# Reading the interface between a minibinder and Cro

The target is the Cro protein from Pseudomonadaceae: MKEIPLSDLVAEKGLAVVADALGCSAVAIHKAVNLNRKIAITIQEDGSYTAEERRPFPSQPKRQHHIKAA

The starting design is a minibinder of 94 residues: SNALERLIDSMAEFTFRLIKRYVVRDLDRYYRKLQAVARDGKREIRDVIRRNGTPPGEDDDNEANFTPEQKAVLDRTARRLDRVLMEALREAAQ

This is the structural model for those sequences.
């Protein structure tokens, strides 16, 4: 059983293969990597993928005061 | 350009960055192949919009706002980009 970050898996296999394995769109994978979401993929012994996203607890409010910083 | 065309360009540039991680030769050839895929995908998107008359969200790349036909073009384009990536990785391994 192997665990790998989503971004590294996409770098190895491409958007469409990872999207198919996770049952979502290639656009969704592309956005998740670009937003640096903390998603770890576990590759099961049968070759299937499972995904787990780590998020802080307690939740941090989404802060917008850094958007559009030059 | 519209949000769908910008997404296609973003995916093509992303794919080129992946190729550059592993490949040191023929980068100009792979770049041209990726650009051709993006151009074809953008043409398909413009054709879909013309046929359906449904404009994309100008400022919104939210997939919930895309029609099924628009999503199909994005998916086909992503698969074609991935084929260029796999070609590059196979040739680099030789």
């Amino acid at each position: 059983m192997k665990e790998i970050p989503l971004s590294d898996l996409v770098a190895e296999k491409g958007l469409a293969v990872v999207a198919d394995a996770l049952g979502c769109s290639a656009v969704a994978i592309h956005k998740a990597v670009n937003l640096n979401r903390k998603i770890a993929i576990t590759i099961q012994e049968d070759g299937s993928y499972t995904a787990e996203e780590r998020r802080p607890f307690p939740s941090q409010p989404k802060r917008q005061h850094h958007i559009k910083a030059a | 350009s519209n949000a769908l065309e910008r997404l296609i360009d973003s995916m093509a540039e992303f794919t080129f960055r992946l190729i550059k991680r592993y490949v040191v030769r023929d980068l100009d050839r792979y770049y041209r192949k990726l650009q051709a895929v993006a151009r074809d995908g953008k043409r398909e998107i413009r054709d879909v919009i013309r046929r359906n008359g449904t404009p994309p969200g100008e400022d919104d790349d939210n997939e919930a706002n895309f029609t099924p036909e628009q999503k199909a073009v994005l998916d086909r384009t992503a698969r074609r980009l991935d084929r260029v990536l796999m070609e590059a990785l196979r040739e680099a391994a030789q």

The site on Cro is mostly helical. Target residues Val10, Ala11, Leu15, His30 and Val33 form a largely nonpolar patch, which the binder covers with Met11, Phe14 and Leu18 from helix 1. Beside this patch, the target chain turns at Gly14 and starts a new helix at Leu15 and Ala16, facing helix 3 of the binder. A binder loop carrying Asp61 and Glu63 reaches target Ser25, Val27 and Lys31.

All structures and effects on binding described here are computed rather than measured. Each mutant is built on the best design so far and compared with it.

## Helix 1 and the nonpolar patch

The first mutant combines Ser10Glu with Leu18Asp, and it comes out far behind the starting design in the prediction. Binder Ser10 originally lies against target His30 and hydrogen-bonds to it, while binder Leu18 covers target Val10 and Ala11. With both replaced, the binder cannot be placed reliably on Cro. Carboxylates are costly to remove from water, which may make them a poor match for this surface, but the effects of the two substitutions cannot be separated.

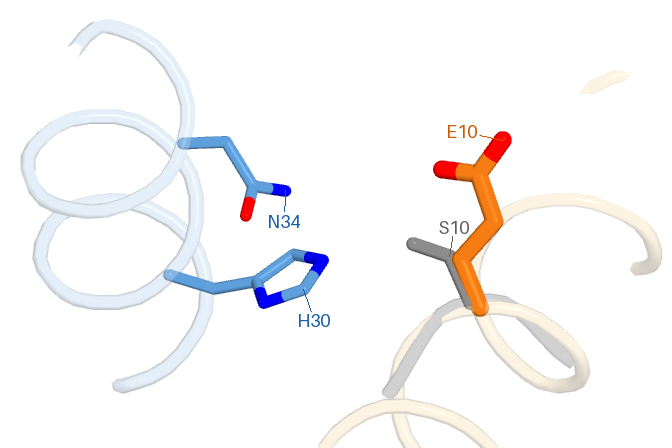
Ser10Glu is overlaid on the earlier pose, with the old side chain in gray, the new one in orange, and target His30 and Asn34 in blue. Throughout, dashed lines are the polar contacts of just the one model drawn; the text counts only contacts that most of the models share.

Phe14Val is predicted to be neutral and is not carried forward. The phenylalanine ring spans target Val10, Leu15, His30 and Val33. Valine keeps His30 and Val33 and picks up Asn34. Elsewhere, binder Met11 loses target Leu15, and binder Leu18 loses target Val10 and Ala11. In exchange, binder Arg21 hydrogen-bonds to target Ser7, and binder Met86 and Leu89 meet target Glu12 and Ala11, respectively. The gains and losses apparently balance.

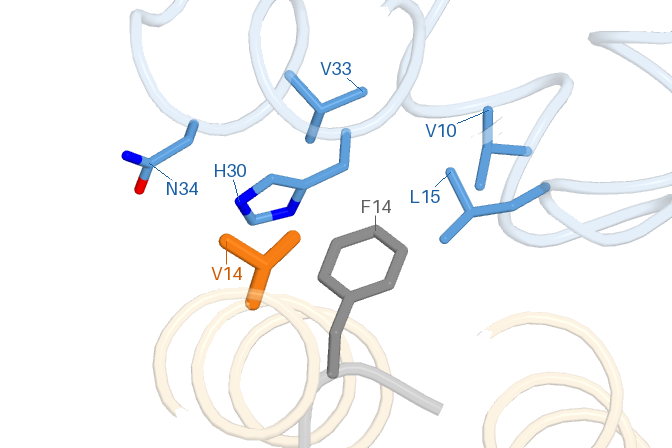
Phe14Val is shown with target Val10, Leu15, His30, Val33 and Asn34.

Phe14Lys, at the same position, is predicted to impair binding severely. The ring's contacts give way to an uncertain placement of the whole binder. Although lysine has a long hydrocarbon stem, it ends in a charge, and the residues that surrounded the ring offer no acidic partner for it.

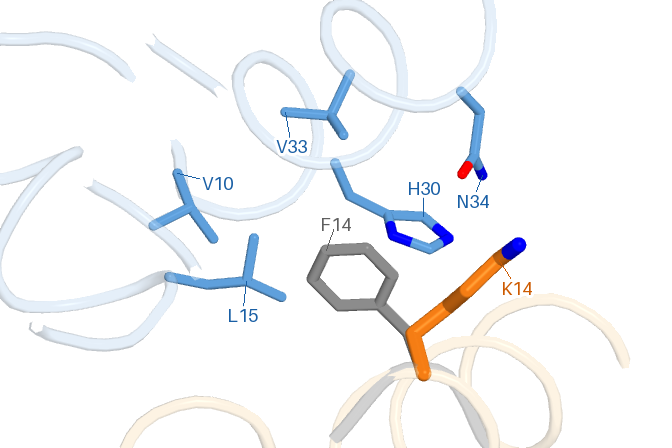
Phe14Lys is overlaid on the earlier pose among target Val10, Leu15, His30 and Val33.

The opposite charge, Phe14Glu, is computed to be unfavorable, though by less than lysine. Again no dependable bound arrangement emerges. Since valine is tolerated and neither charge is, nonpolar character seems to matter more at binder position 14 than an aromatic ring does.

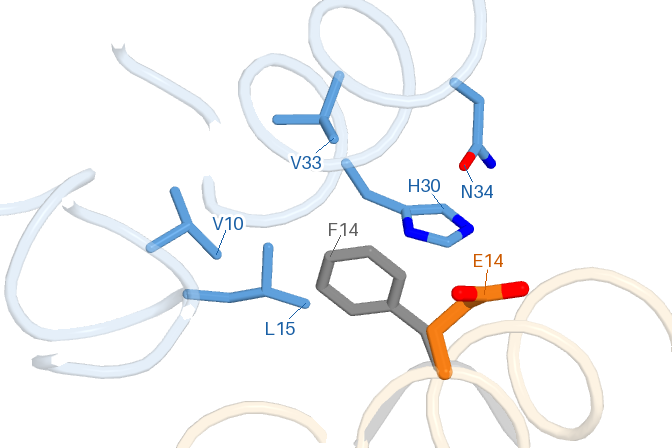
Phe14Glu is overlaid on the earlier pose beside target Val10, Leu15, His30 and Val33.

## Helix 3 and the turn at target Gly14

Asp82Glu is predicted to be strongly deleterious. In the starting design, binder Asp82 nestles against target Gly14, Leu15 and Ala16 and hydrogen-bonds to the backbone of Leu15 and Ala16. Backbone NH groups in the first turn of a helix lack partners within that helix, so a carboxylate is well suited to cap them. Glutamate has the same charge, yet it yields no well-defined complex. Its extra methylene probably carries the carboxylate out of capping position.

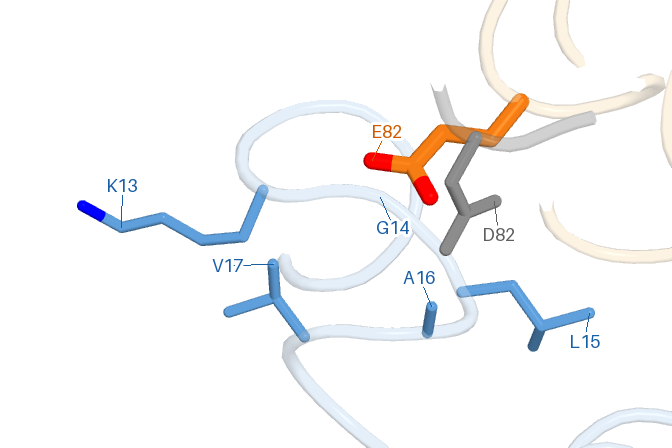
Asp82Glu is shown beside the target stretch from Lys13 to Val17.

The Asp82Phe mutant also falls far behind in the prediction, with its position on Cro left unresolved. A phenyl ring cannot replace the aspartate's hydrogen bonds to the target backbone, and it may be too bulky for so close an approach.

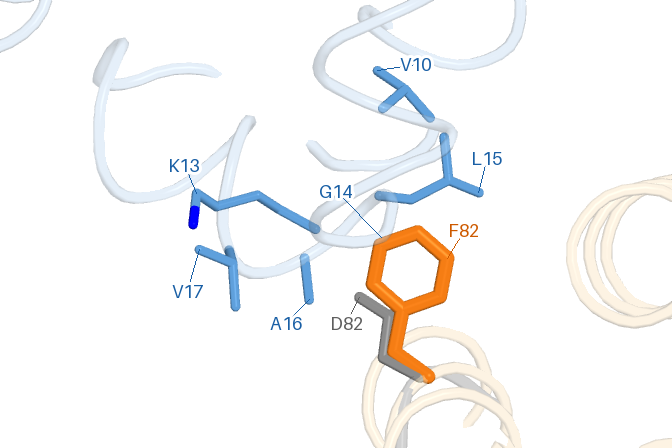
Asp82Phe is overlaid on the earlier pose near target Val10 and Lys13 through Val17.

One helical turn along, Met86His is predicted to improve binding greatly, and this mutant becomes the best design so far. Methionine simply rests against target Lys13, whereas histidine hydrogen-bonds to its backbone. Binder Tyr22 also gains a hydrogen bond to the backbone of target Ala11. Binder Asp82 gains one to the backbone of target Val17, while giving up its packing against Leu15. Target Lys13 ends a helix, where carbonyl groups tend to be exposed, so the benefit plausibly comes from satisfying the backbone on both sides of the turn.

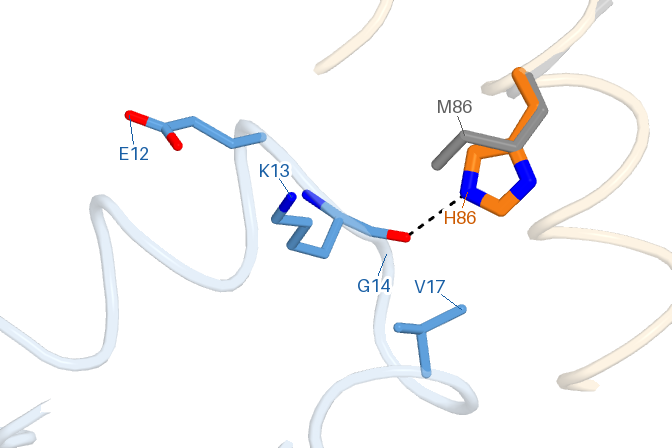
Met86His is shown with target Glu12, Lys13, Gly14 and Val17.

## Around target Leu15 and Ala16, and the helix behind the interface

With His86 in place, the pair Met11Thr and Arg79His is computed to be highly unfavorable. Binder Met11 had touched target Leu15 and His30, and binder Arg79 had lain against target Ala16 while forming a salt bridge to Asp20. The mutant has no trustworthy docked structure. Both replacements are shorter, and histidine is mostly uncharged, so lost packing or lost charge pairing could be responsible.

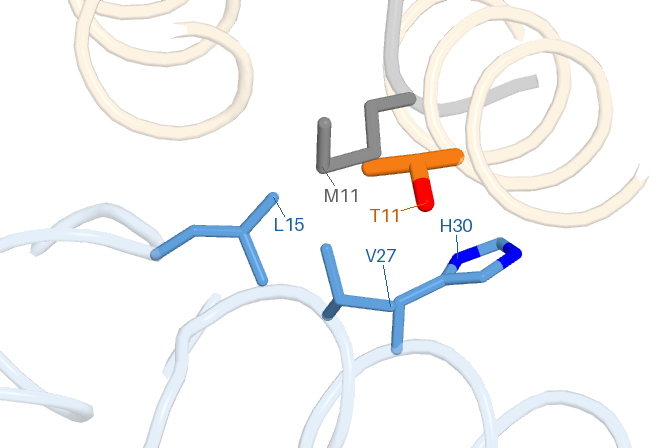
Met11Thr is shown with target Leu15, Val27 and His30.

Leu27Pro and Gly41Ala together come out ahead in the prediction, and both are carried forward. These positions lie in binder helix 2 and make no lasting contact with Cro before or after, so the contacts do not explain the result. Alanine generally favors a helix more than glycine does, and proline restricts the backbone. An effect on the binder's own fold is therefore possible, although neither substitution can be credited alone.

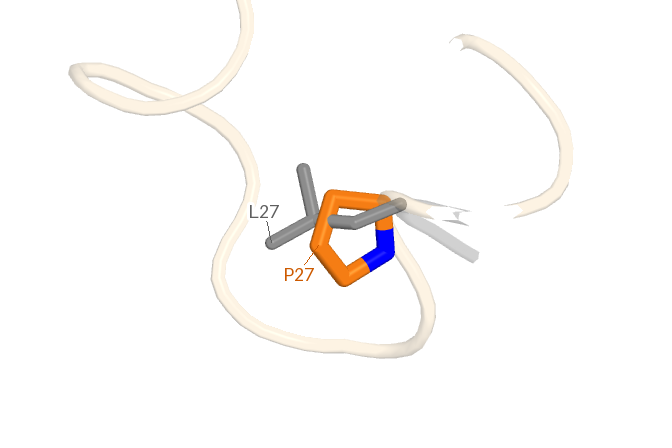
Leu27Pro is shown in close-up, with no target residue near enough to draw.

Met11Thr, now made by itself, is predicted to be very harmful. Where methionine reached target Leu15 and His30, threonine leaves the binding mode undetermined. A short, polar, branched side chain probably cannot fill the same space, and it is also less suited to a helix. This substitution could thus account for the result of its earlier pairing, while the effect of Arg79His remains unknown.

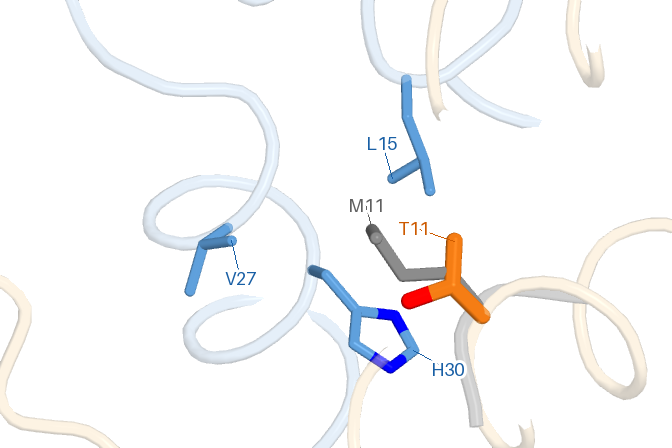
Met11Thr is overlaid on the earlier pose next to target Leu15, Val27 and His30.

Ala78Met, in helix 3, is predicted to impair binding sharply. The alanine only grazes target Ala16 and Ala26, whereas methionine presses against Leu15 and Ala26. Binder His86 gains packing against target Lys13, but binder Met11 loses target Leu15, binder Leu74 loses target Val27, and the backbone hydrogen bond between binder Asp61 and target Lys31 disappears. The larger side chain seems to act as a wedge, making its own contacts at the expense of others.

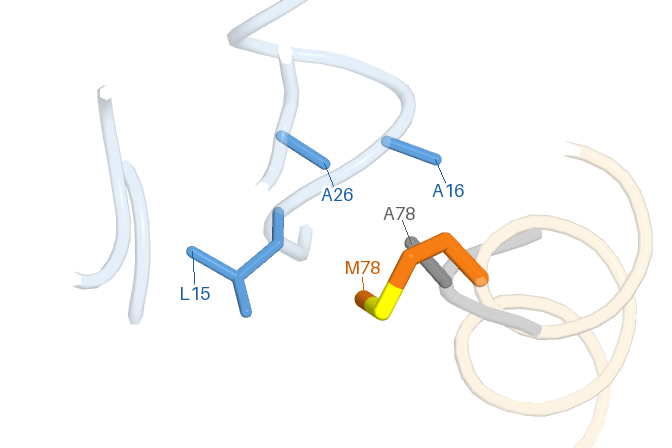
Ala78Met is shown with target Leu15, Ala16 and Ala26.

## The acidic side chains of the loop and helix 3

Glu63Gln comes out far behind the best design so far in the prediction. Binder Glu63 hydrogen-bonds to target Ser25 and lies across Val27. Glutamine, despite its similar shape, holds no persistent contact, and the salt bridge from binder Asp61 to target Lys31 is lost as well. A charged carboxylate is a stronger hydrogen-bond acceptor than an amide, and it may be what keeps this loop against the target.

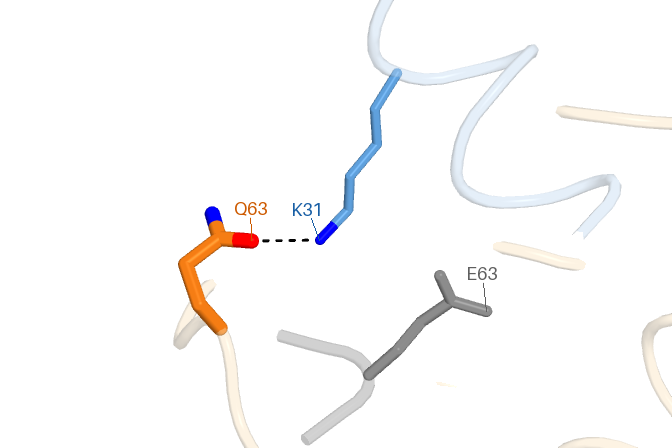
Glu63Gln is shown with target Lys31, the old binder being overlaid on the new pose.

Back in helix 3, Asp82Met is computed to be strongly unfavorable. By this stage the aspartate hydrogen-bonds to the backbone of target Leu15, Ala16 and Val17. Methionine offers no comparable acceptor, and no convincing complex is found. Taken with glutamate and phenylalanine, it suggests that this position needs both a carboxylate and a short reach.

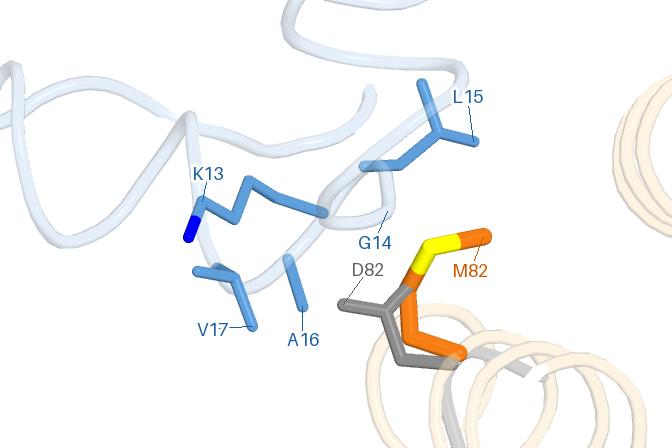
Asp82Met is overlaid on the earlier pose beside target Lys13 through Val17.

## The rim near target Ala11

Leu18Asn is predicted to be beneficial and joins the best design so far. Leucine covered target Val10 and Ala11, while asparagine touches only Ala11. Its neighbors, however, become more involved: binder Arg21 forms a salt bridge with target Asp8, and binder Arg21 and Tyr22 both settle against target Ala11. A compact, neutral side chain may let this part of helix 1 sit closer. The aspartate tried here earlier is similar in size, but it is charged and came with Ser10Glu, and either difference could explain the contrast.

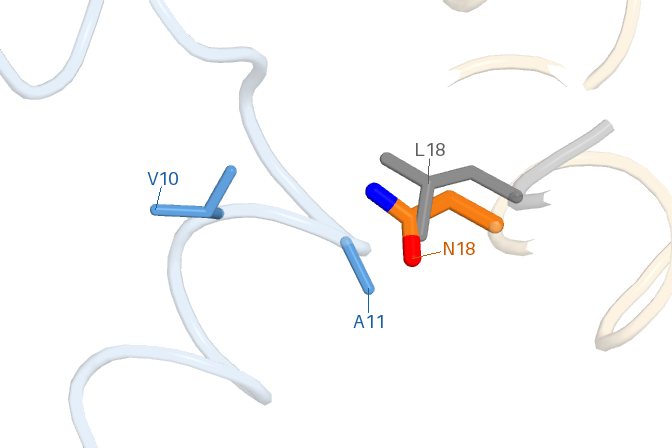
Leu18Asn is shown with target Val10 and Ala11.

Leu85Lys, in helix 3, is predicted to be harmful. Leucine only brushes target Val10, Ala11, Lys13 and Gly14. Lysine lies along target Ala11, Glu12 and Gly14 and hydrogen-bonds to the backbone of Ala11 and Glu12. Binder Ser10 also gains packing against target His30, while binder Leu89 loses target Glu12. The added contacts would suggest the opposite outcome. Perhaps they do not repay the lost packing and the cost of partly burying a charge.

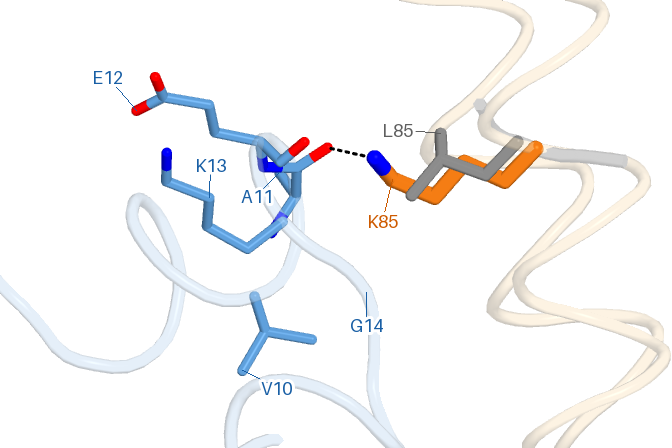
Leu85Lys is shown along the target stretch from Val10 to Gly14.

## Across the faces of helices 1 and 3

The combination of Arg17Thr and Asp75Val is predicted to be harmless, but it brings no advantage and is not kept. Binder Arg17 had only skimmed target Asn34, as binder Asp75 had target Ser25 and Ala26. Neither replacement stays in touch with Cro, although binder Ala78 now rests against target Ala16. Both positions appear to be peripheral.

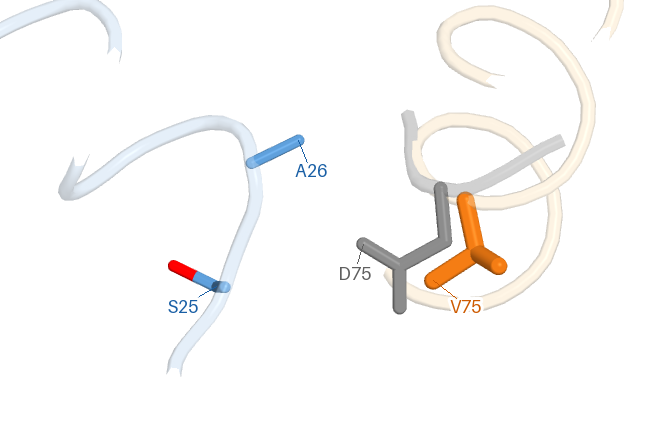
Asp75Val is shown with target Ser25 and Ala26.

Phe14Asp together with Asp82Met is predicted to be severely deleterious. The binder sits differently on Cro: its Asp14 leaves the nonpolar patch and makes only glancing contact with target Asn34 and Leu35, while its Met82 lies on target His30 and Val33, away from the backbone that aspartate capped. The shift may reflect the patch's preference for a nonpolar partner. Asp82Met was already very unfavorable alone, so the share due to Phe14Asp is unknown.

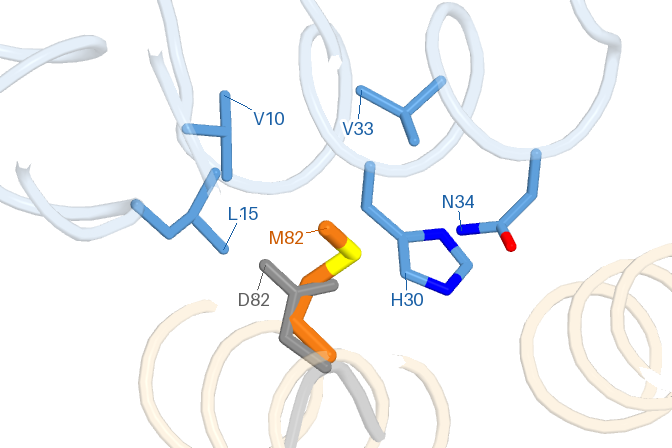
Asp82Met is shown with target Val10, Leu15, His30, Val33 and Asn34, the old binder being overlaid on the new pose.

## The whole interface

The best design overall carries Leu18Asn, Leu27Pro, Gly41Ala and Met86His. It comes out far ahead of the starting design in the prediction, and its interface is modelled with confidence.

Its sequence is: SNALERLIDSMAEFTFRNIKRYVVRDPDRYYRKLQAVARDAKREIRDVIRRNGTPPGEDDDNEANFTPEQKAVLDRTARRLDRVLHEALREAAQ

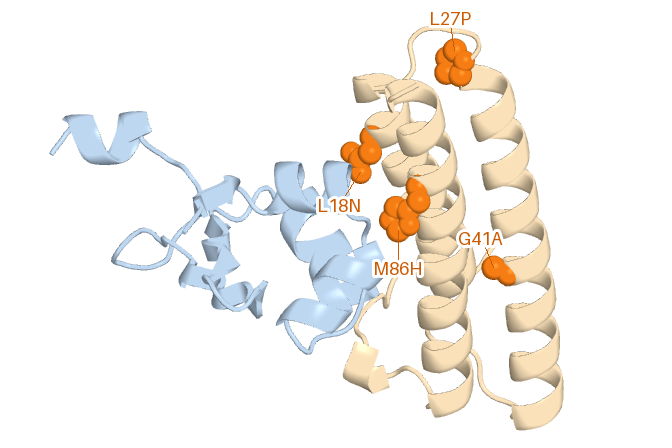
The final complex is shown with the target in pale blue, the binder in pale orange, and the side chains that differ from the start as orange spheres.

The predictions favor a binder that pairs polar side chains with the backbone around Cro's Gly14 turn. Binder Asp82 serves target Leu15 through Val17, and binder His86 serves target Lys13. Over the neighboring patch, they favor nonpolar side chains: a long methionine at binder position 11, and phenylalanine or valine at 14. In the loop, they favor keeping binder Glu63 on target Ser25, alongside the salt bridge from binder Asp61 to target Lys31. At the rim, asparagine is preferred to leucine at binder position 18, with binder Arg21 reaching target Asp8. Away from the interface, binder Pro27 and Ala41 are favored as a pair.

The changes predicted to weaken binding, and so the ones to avoid in the binder, are a charge at position 14, threonine at 11, lysine at 85, added bulk at 78, loss of the charge at 63, and a larger side chain at 82, even glutamate.